# Substitutions in a nanobody against phosphohistidine phosphatase SixA

Target, phosphohistidine phosphatase SixA from Desulfarculaceae: MEIYLMQHGPNLPPEQDPQEGLSPEGEVVVSRTAVALARLALHPGLMISSPKARARQSADIVSRALNYDPTQILVSDQVKAMTEPGDTLQFLAAQQEQAPLLVVGHLPNLAKVTAGLLSAAGQAQVDFQRGGVCALQVEDLPRGKGKLLWYLPPAVTALMAN

Starting nanobody, numbered sequentially along the chain: QVQLVETGGGLVQPGGSLRLSCTASGFIFSLLIGTWYRQAPGKQRELVAVILPDGSSANYTDSVRGRFTISRDNTKNMVYLQMNSLKPEDTAVYYCNVLNLMSWGQGTQVTVSS

A model of the two together, with the target as the first chain:
């Protein structure tokens, strides 16, 4: 199965927005990533977002570009920044019949989940950037032995969107 | 993991042309996004061009648009960079990348010198 792990776009600091929603620049970054994913013809069976405004807003932008019904986005605390990666992996395993999965989440959780999927020891690293997307192929959740298909940082998705 | 080998660099006069090649192995090549980067002496590595897995779309940075052409041949597992109208500022080590990983190959040196 395929899993896509996206970090939310750049957000406003709490002084400017107590909800820490996407900044205007973050909306542009996420919009470009959404176009890049659409050009790759991604068709997620299930989109998942953390409840944080920056993640929900990012997921909404991506859903529209992929013609995915935004009311069907599964919002879960299990993909929040400080969620234990083991708990996140068990949550994703419960959803695996709806693969491909697209998750909009946060660091450090996404980095730890990705490392756990790529190696049994959890030592592989993907250097996530806000608005970037990592694609994995996995045989069985929640176990490791996943293969990295690609990682697209925002600089690459911006170029793909031109 | 994917193994990437860059070839085709060399010394060329301003206005000249070179064709760089990238061979990728270890994955289903037709599913990979092709990219070229370059690193000039004393500068950070920069993205130059990108091509979609099916070759349907290619995009470039402004500094090379109209002069460079990225292409691919999925039957040979190759990504190419045709560089025309070369300028001294194009002097760099050129790297391909098909997974956008933090791992880099040896690259191929391009030197444009009058």
């Amino acid at each position: 199965m395929e899993i896509y792990l996206m970090q939310h776009g750049p957000n406003l600091p709490p002084e400017q927005d107590p909800q820490e929603g996407l900044s205007p620049e973050g909306e542009v970054v996420v919009s470009r990533t959404a176009v890049a994913l659409a050009r790759l013809a991604l068709h997620p069976g299930l989109m998942i977002s953390s409840p944080k405004a920056r993640a929900r807003q990012s997921a909404d932008i991506v859903s529209r570009a992929l013609n995915y019904d935004p009311t069907q986005i599964l919002v879960s605390d299990q993909v929040k920044a400080m969620t234990e990666p083991g708990d996140t992996l068990q949550f994703l395993a419960a959803q695996q019949e709806q693969a491909p999965l697209l998750v909009v989440g946060h660091l450090p959780n996404l980095a730890k989940v990705t490392a756990g999927l790529l190696s049994a020891a959890g030592q592989a690293q993907v250097d996530f950037q806000r608005g970037g997307v990592c694609a994995l192929q996995v045989e069985d959740l929640p176990r490791g032995k996943g293969k990295l298909l690609w990682y697209l940082p925002p600089a690459v998705t911006a170029l793909m969107a031109n | 993991q994917v193994q990437l080998v860059e070839t085709g660099g060399g010394l060329v006069q301003p206005g000249g042309s070179l064709r760089l090649s990238c061979t990728a192995s270890g994955f289903i090549f037709s599913l990979l996004i092709g990219t070229w980067y370059r690193q000039a002496p004393g500068k950070q590595r920069e993205l130059v061009a990108v091509i979609l897995p099916d070759g349907s779309s290619a995009n470039y940075t402004d500094s090379v648009r109209g002069r460079f052409t990225i292409s691919r041949d999925n039957t040979k597992n190759m990504v190419y960079l045709q560089m025309n109208s070369l300028k001294p500022e194009d002097t760099a080590v050129y790297y391909c990348n098909v997974l956008n990983l933090m791992s880099w190959g040896q690259g191929t040196q391009v030197t444009v010198s009058s």

All structures and effects on binding described here were computed predictions, not measurements.

## Trial 1: V50L

Val50, in the binder's CDR2, rested against the target's helical residues Leu159 and Met160. Against the starting baseline, V50L was predicted to make a much poorer binder. The variant could not be placed reliably on the target, perhaps because the longer leucine crowded a spot that valine already filled.

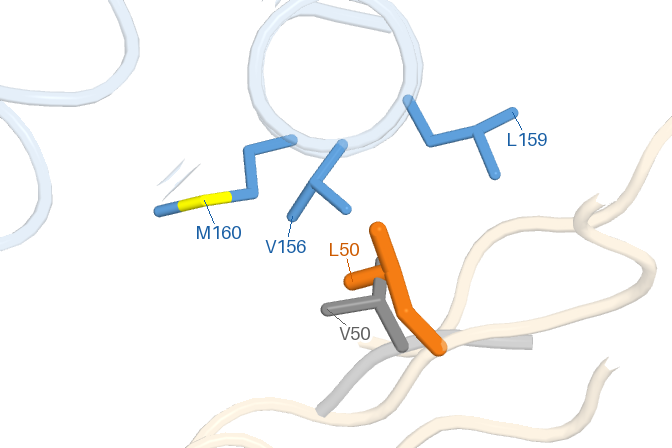
V50L beside target Val156, Leu159 and Met160, with the old side chain gray, the new one orange and the target's residues blue. In every panel, a dashed line is a polar contact in that particular model; the text goes by what most predictions agree on, which may be fewer bonds.

## Trial 2: I33V+N100P

The binder's Ile33 (CDR1) contacted target Leu40, Leu152 and Met160, while its Asn100 (CDR3) hydrogen-bonded to the backbone of target Tyr151 and lay against Pro153. Of the baseline and this variant, the better predicted binder was by far the baseline. No dependable binding mode emerged. Valine offers less nonpolar surface and proline restricts the backbone, so either could have been responsible.

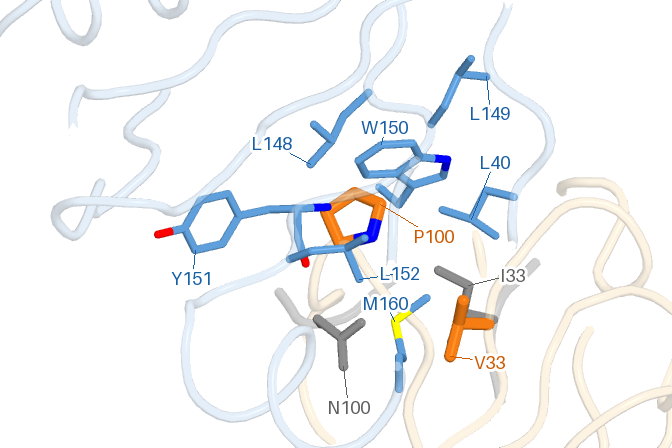
I33V+N100P laid onto the earlier design's pose, near target Leu40, Tyr151, Leu152 and Met160.

## Trial 3: F27V

Phe27, in CDR1, only grazed target Leu148. Given F27V, the variant was expected to fall short of the baseline. Its placement was uncertain, and so faint an original contact did not readily explain the loss. The aromatic ring may have helped to shape the loop.

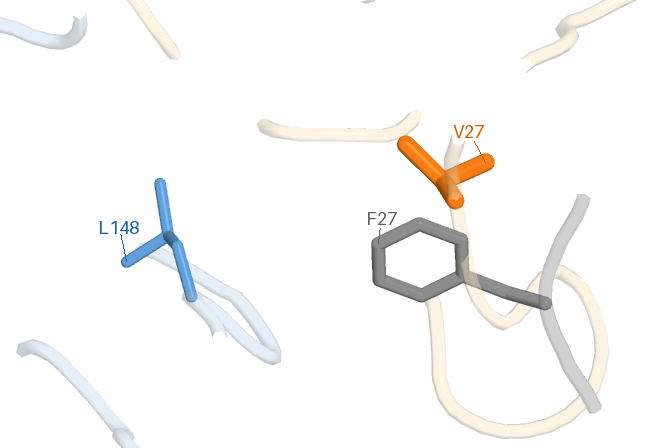
F27V beside target Leu148.

## Trial 4: I33L

This substitution changed only the binder's Ile33, among target Leu40, Leu152 and Met160. The computed verdict was that binding worsened, and the model gave no trustworthy new contacts. Since leucine matches isoleucine in size and nonpolar character, the position of the branch probably mattered.

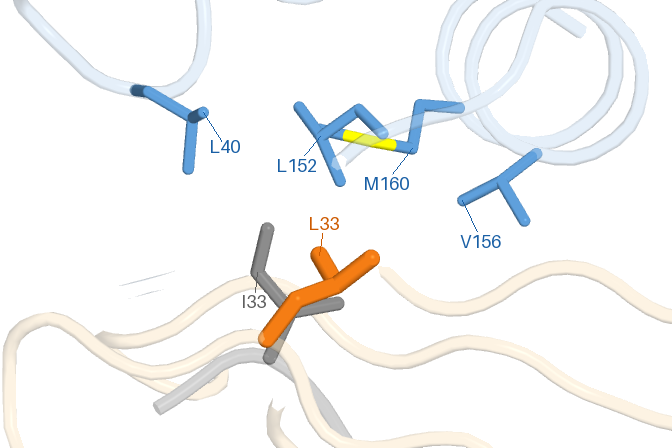
I33L among target Leu40, Leu152, Val156 and Met160.

## Trial 5: N100F

Phenylalanine replaced the binder's Asn100, which met the target at Pro153 and the Tyr151 backbone. The interface after N100F was predicted to be far less stable. The binder's position was unresolved, but a bulky ring plausibly fitted poorly where a small amide had lain beside polar backbone.

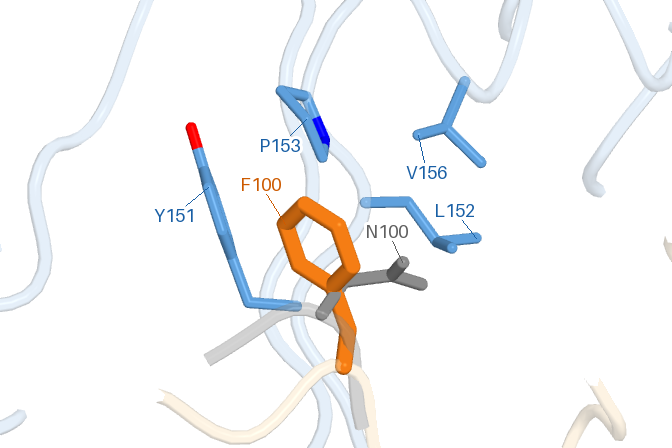
N100F near target Tyr151, Leu152, Pro153 and Val156.

## Trial 6: L52S

Leu52, in CDR2, lightly brushed target Arg39, Leu40 and Met160. If tested, L52S would be expected to come out far behind the baseline. No clear arrangement of the complex was found. Leucine may have sheltered this partly nonpolar surface in a way that small, polar serine could not.

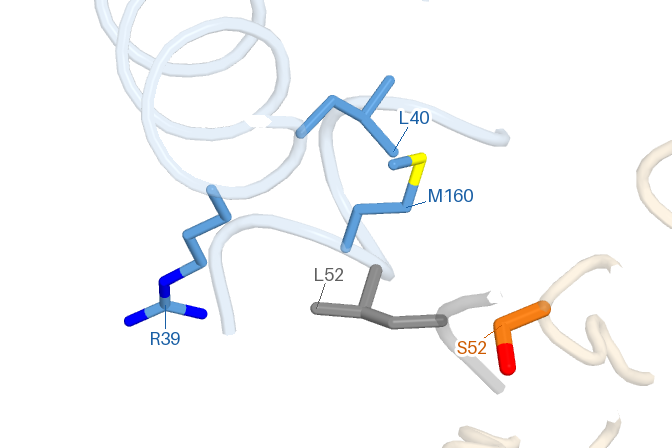
L52S near target Arg39, Leu40 and Met160.

## Trial 7: L99K

Leu99, in CDR3, shared a main-chain hydrogen bond with Tyr151 on a target strand. Against the baseline, L99K was predicted to make a far poorer binder, with no settled orientation. Lysine can form the same backbone bond, so the likelier problem was its charge beside a largely hydrophobic strand.

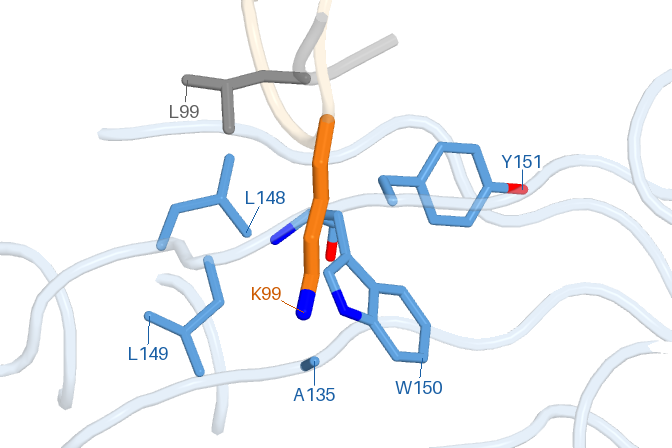
L99K laid onto the earlier design's pose, near target Ala135 and Leu148 through Tyr151.

## Trial 8: L52I+L101G

The binder's Leu52 made glancing contact with target Arg39, Leu40 and Met160, and its Leu101 (CDR3) leaned on target Leu148. Of the two designs, the variant was by far the better predicted binder, and it became the baseline.

Ile52 now sat against target Leu40, whereas Gly101 scarcely reached Leu148. Other binder residues adjusted. Ile33 exchanged target Met160 for Trp150, and Leu99 gained target Val156. Asn59 (CDR2) moved its hydrogen bond from the backbone of target Leu159 to that of Met160, and Asn100 lost its bond to target Tyr151. A better-fitting branch at 52, a more flexible CDR3, or both may have reseated the binder, but neither substitution was tried alone.

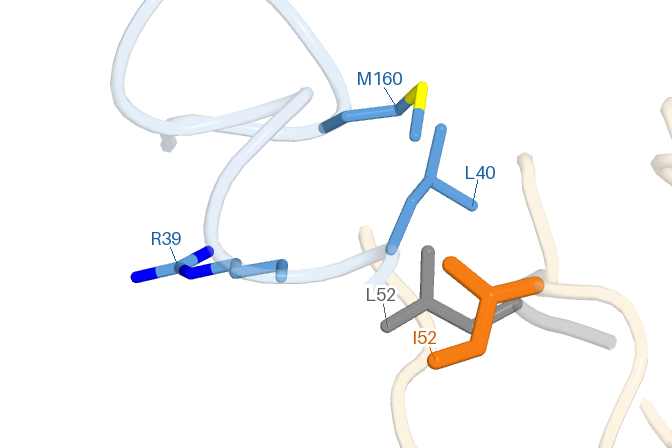
L52I beside target Arg39, Leu40 and Met160.

## Trial 9: F27W

In the new baseline, the binder's Phe27 had no persistent target contact. Given F27W, the variant was expected to roughly equal the baseline, and it was not kept. Trp27 reached target Lys147 without evident benefit. Together with F27V, this suggested that an aromatic ring here served mainly the binder's own structure.

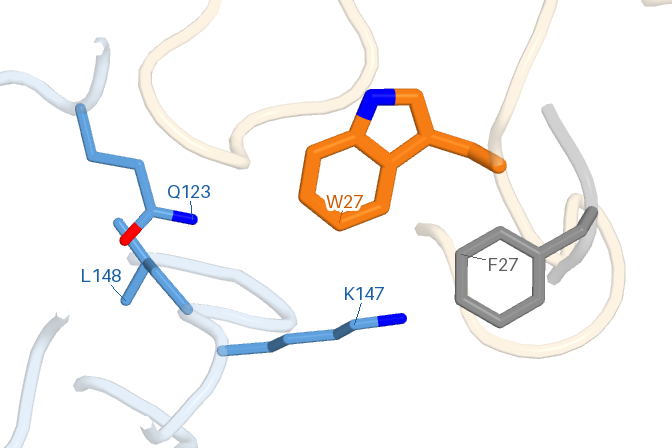
F27W near target Gln123, Lys147 and Leu148.

## Trial 10: G101E

The binder's Gly101 lay just within reach of target Leu148. With G101E, predicted binding worsened sharply, and the complex had no reliable geometry. Glutamate may have brought charge too near a nonpolar surface or cost the loop useful flexibility.

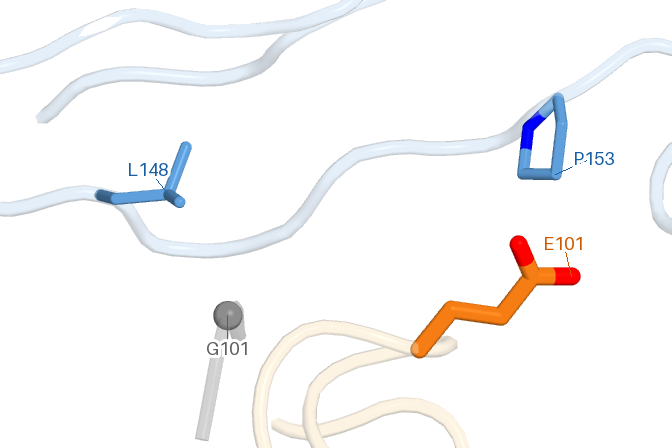
G101E laid onto the earlier design's pose, near target Leu148 and Pro153.

## Trial 11: I52T+P53S

The CDR2 neighbors Ile52 and Pro53 both pressed against target Leu40. After I52T+P53S, the modelled interface was much less stable, and its contacts could not be assigned. Both substitutions put hydroxyl groups near a hydrophobic side chain, and losing proline may also have loosened the loop. Their effects could not be separated.

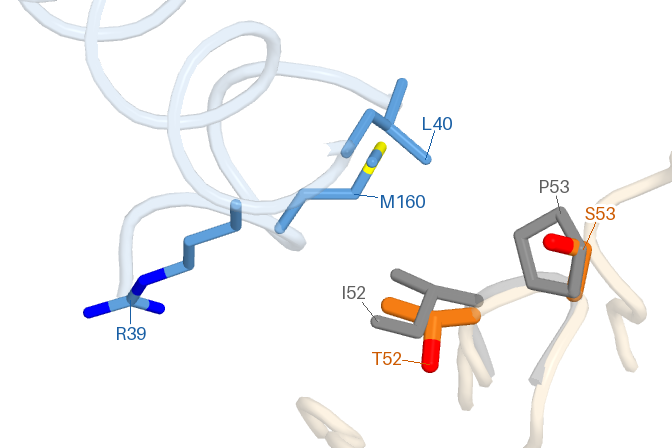
I52T+P53S laid onto the earlier design's pose, near target Arg39, Leu40 and Met160.

## Trial 12: L31D

Leu31, in CDR1, skimmed the target's strand residues Leu149 and Trp150. In a test, L31D would be expected to finish far behind the baseline. The variant found no convincing position. Even at the fringe of a hydrophobic patch, stripping water from a charged aspartate was probably costly.

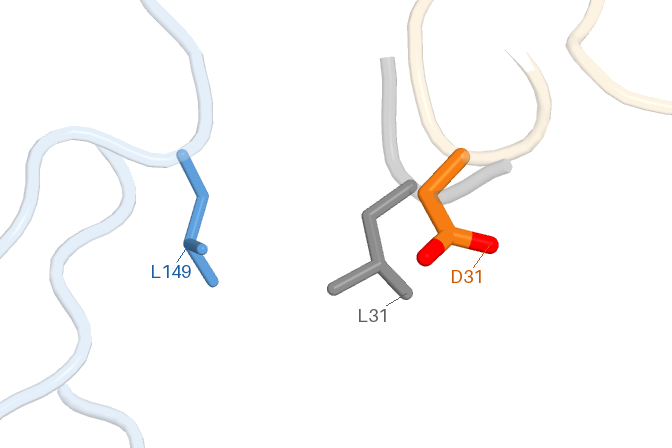
L31D beside target Leu149.

## Trial 13: L99M

The binder's Leu99 held its backbone bond to target Tyr151 and touched Val156. Against the baseline, L99M was predicted to make a much better binder, and it was carried forward. Met99 kept the bond and settled against target Leu152 instead of Val156. Unbranched like lysine but uncharged, methionine probably conformed to this nonpolar surface better than leucine had.

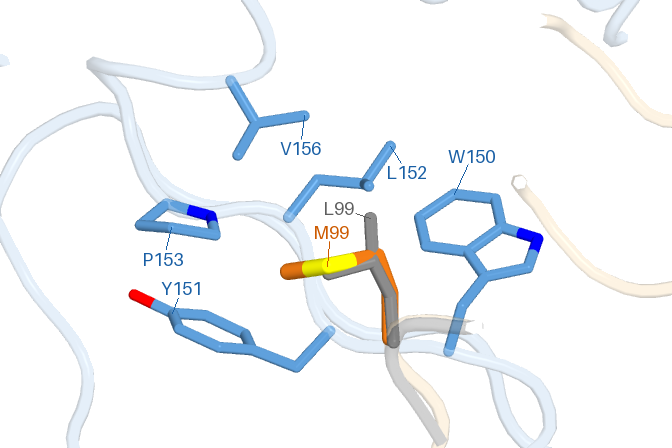
L99M near target Trp150, Tyr151, Leu152, Pro153 and Val156.

## Trial 14: V50M

The binder's Val50 still contacted target Leu159 and Met160. Between the baseline and V50M, the prediction strongly favored the baseline, and the variant's binding mode was unclear. As both leucine and methionine had fared badly here, the space seemed too tight for a longer side chain, even a flexible one.

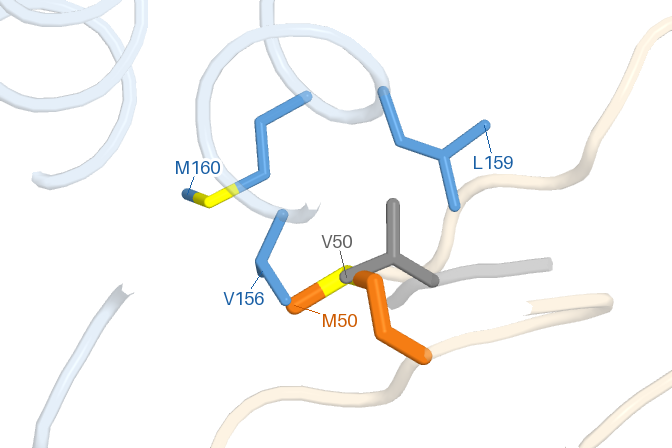
V50M beside target Val156, Leu159 and Met160.

## Trial 15: S57N

Ser57, in CDR2, had only a faint contact with target Arg39. Given S57N, the variant was expected to surpass the baseline, and it was adopted. Asn57 lightly touched target Arg39 and Met160, while the binder's Asn59 lost its packing against Met160 but kept the hydrogen bond. These small shifts did not clearly explain the gain.

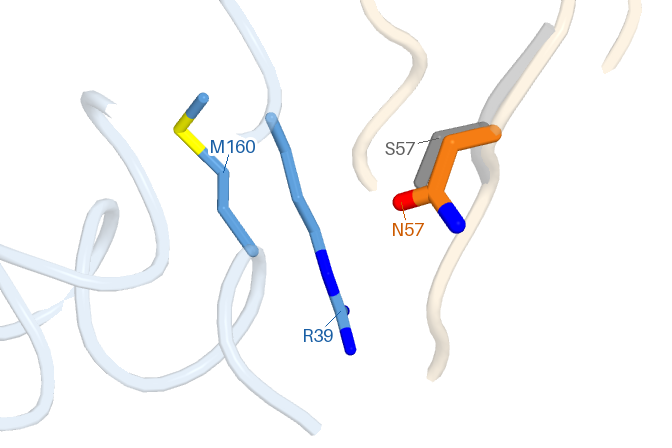
S57N near target Arg39 and Met160.

## The design with L52I+S57N+L99M+L101G

The best design overall, predicted to bind far better than the starting nanobody, was: QVQLVETGGGLVQPGGSLRLSCTASGFIFSLLIGTWYRQAPGKQRELVAVIIPDGSNANYTDSVRGRFTISRDNTKNMVYLQMNSLKPEDTAVYYCNVMNGMSWGQGTQVTVSS

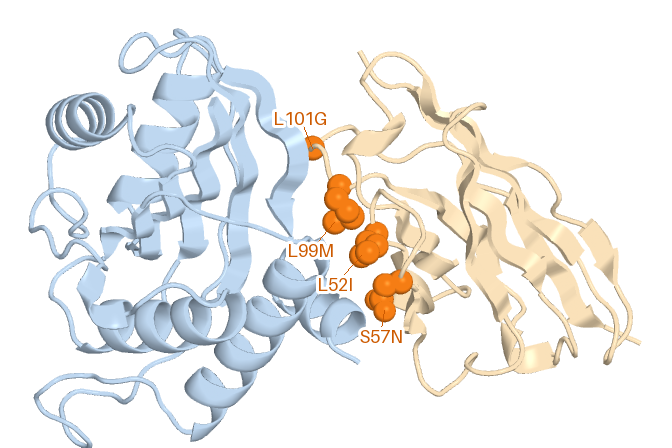
The final complex, with the target pale blue, the binder pale orange and the side chains that differ from the start as orange spheres.

The final interface was modelled with confidence, and the predictions favored closely fitting hydrophobic side chains across most of it. The binder's Ile33 met target Leu40, Trp150 and Leu152, and its Ile52 and Pro53 also covered Leu40. Along a target helix, framework Leu47 contacted Val156 and Leu159, and the binder's compact Val50 contacted Leu159 and Met160. Flexible Met99 in CDR3 lay against target Leu152 and Pro153. Hydrogen bonds went to the target's backbone, from the binder's Met99 main chain to Tyr151 and from its Asn59 to Met160.

Around this core, the predictions favored a binder with an aromatic residue at 27, leucine at 31, asparagine at 57 and, in combination with Ile52, glycine at 101. They disfavored longer side chains at 50, leucine at 33, serine at 52, a bulky ring at 100, and the charged residues tried at 31, 99 and 101.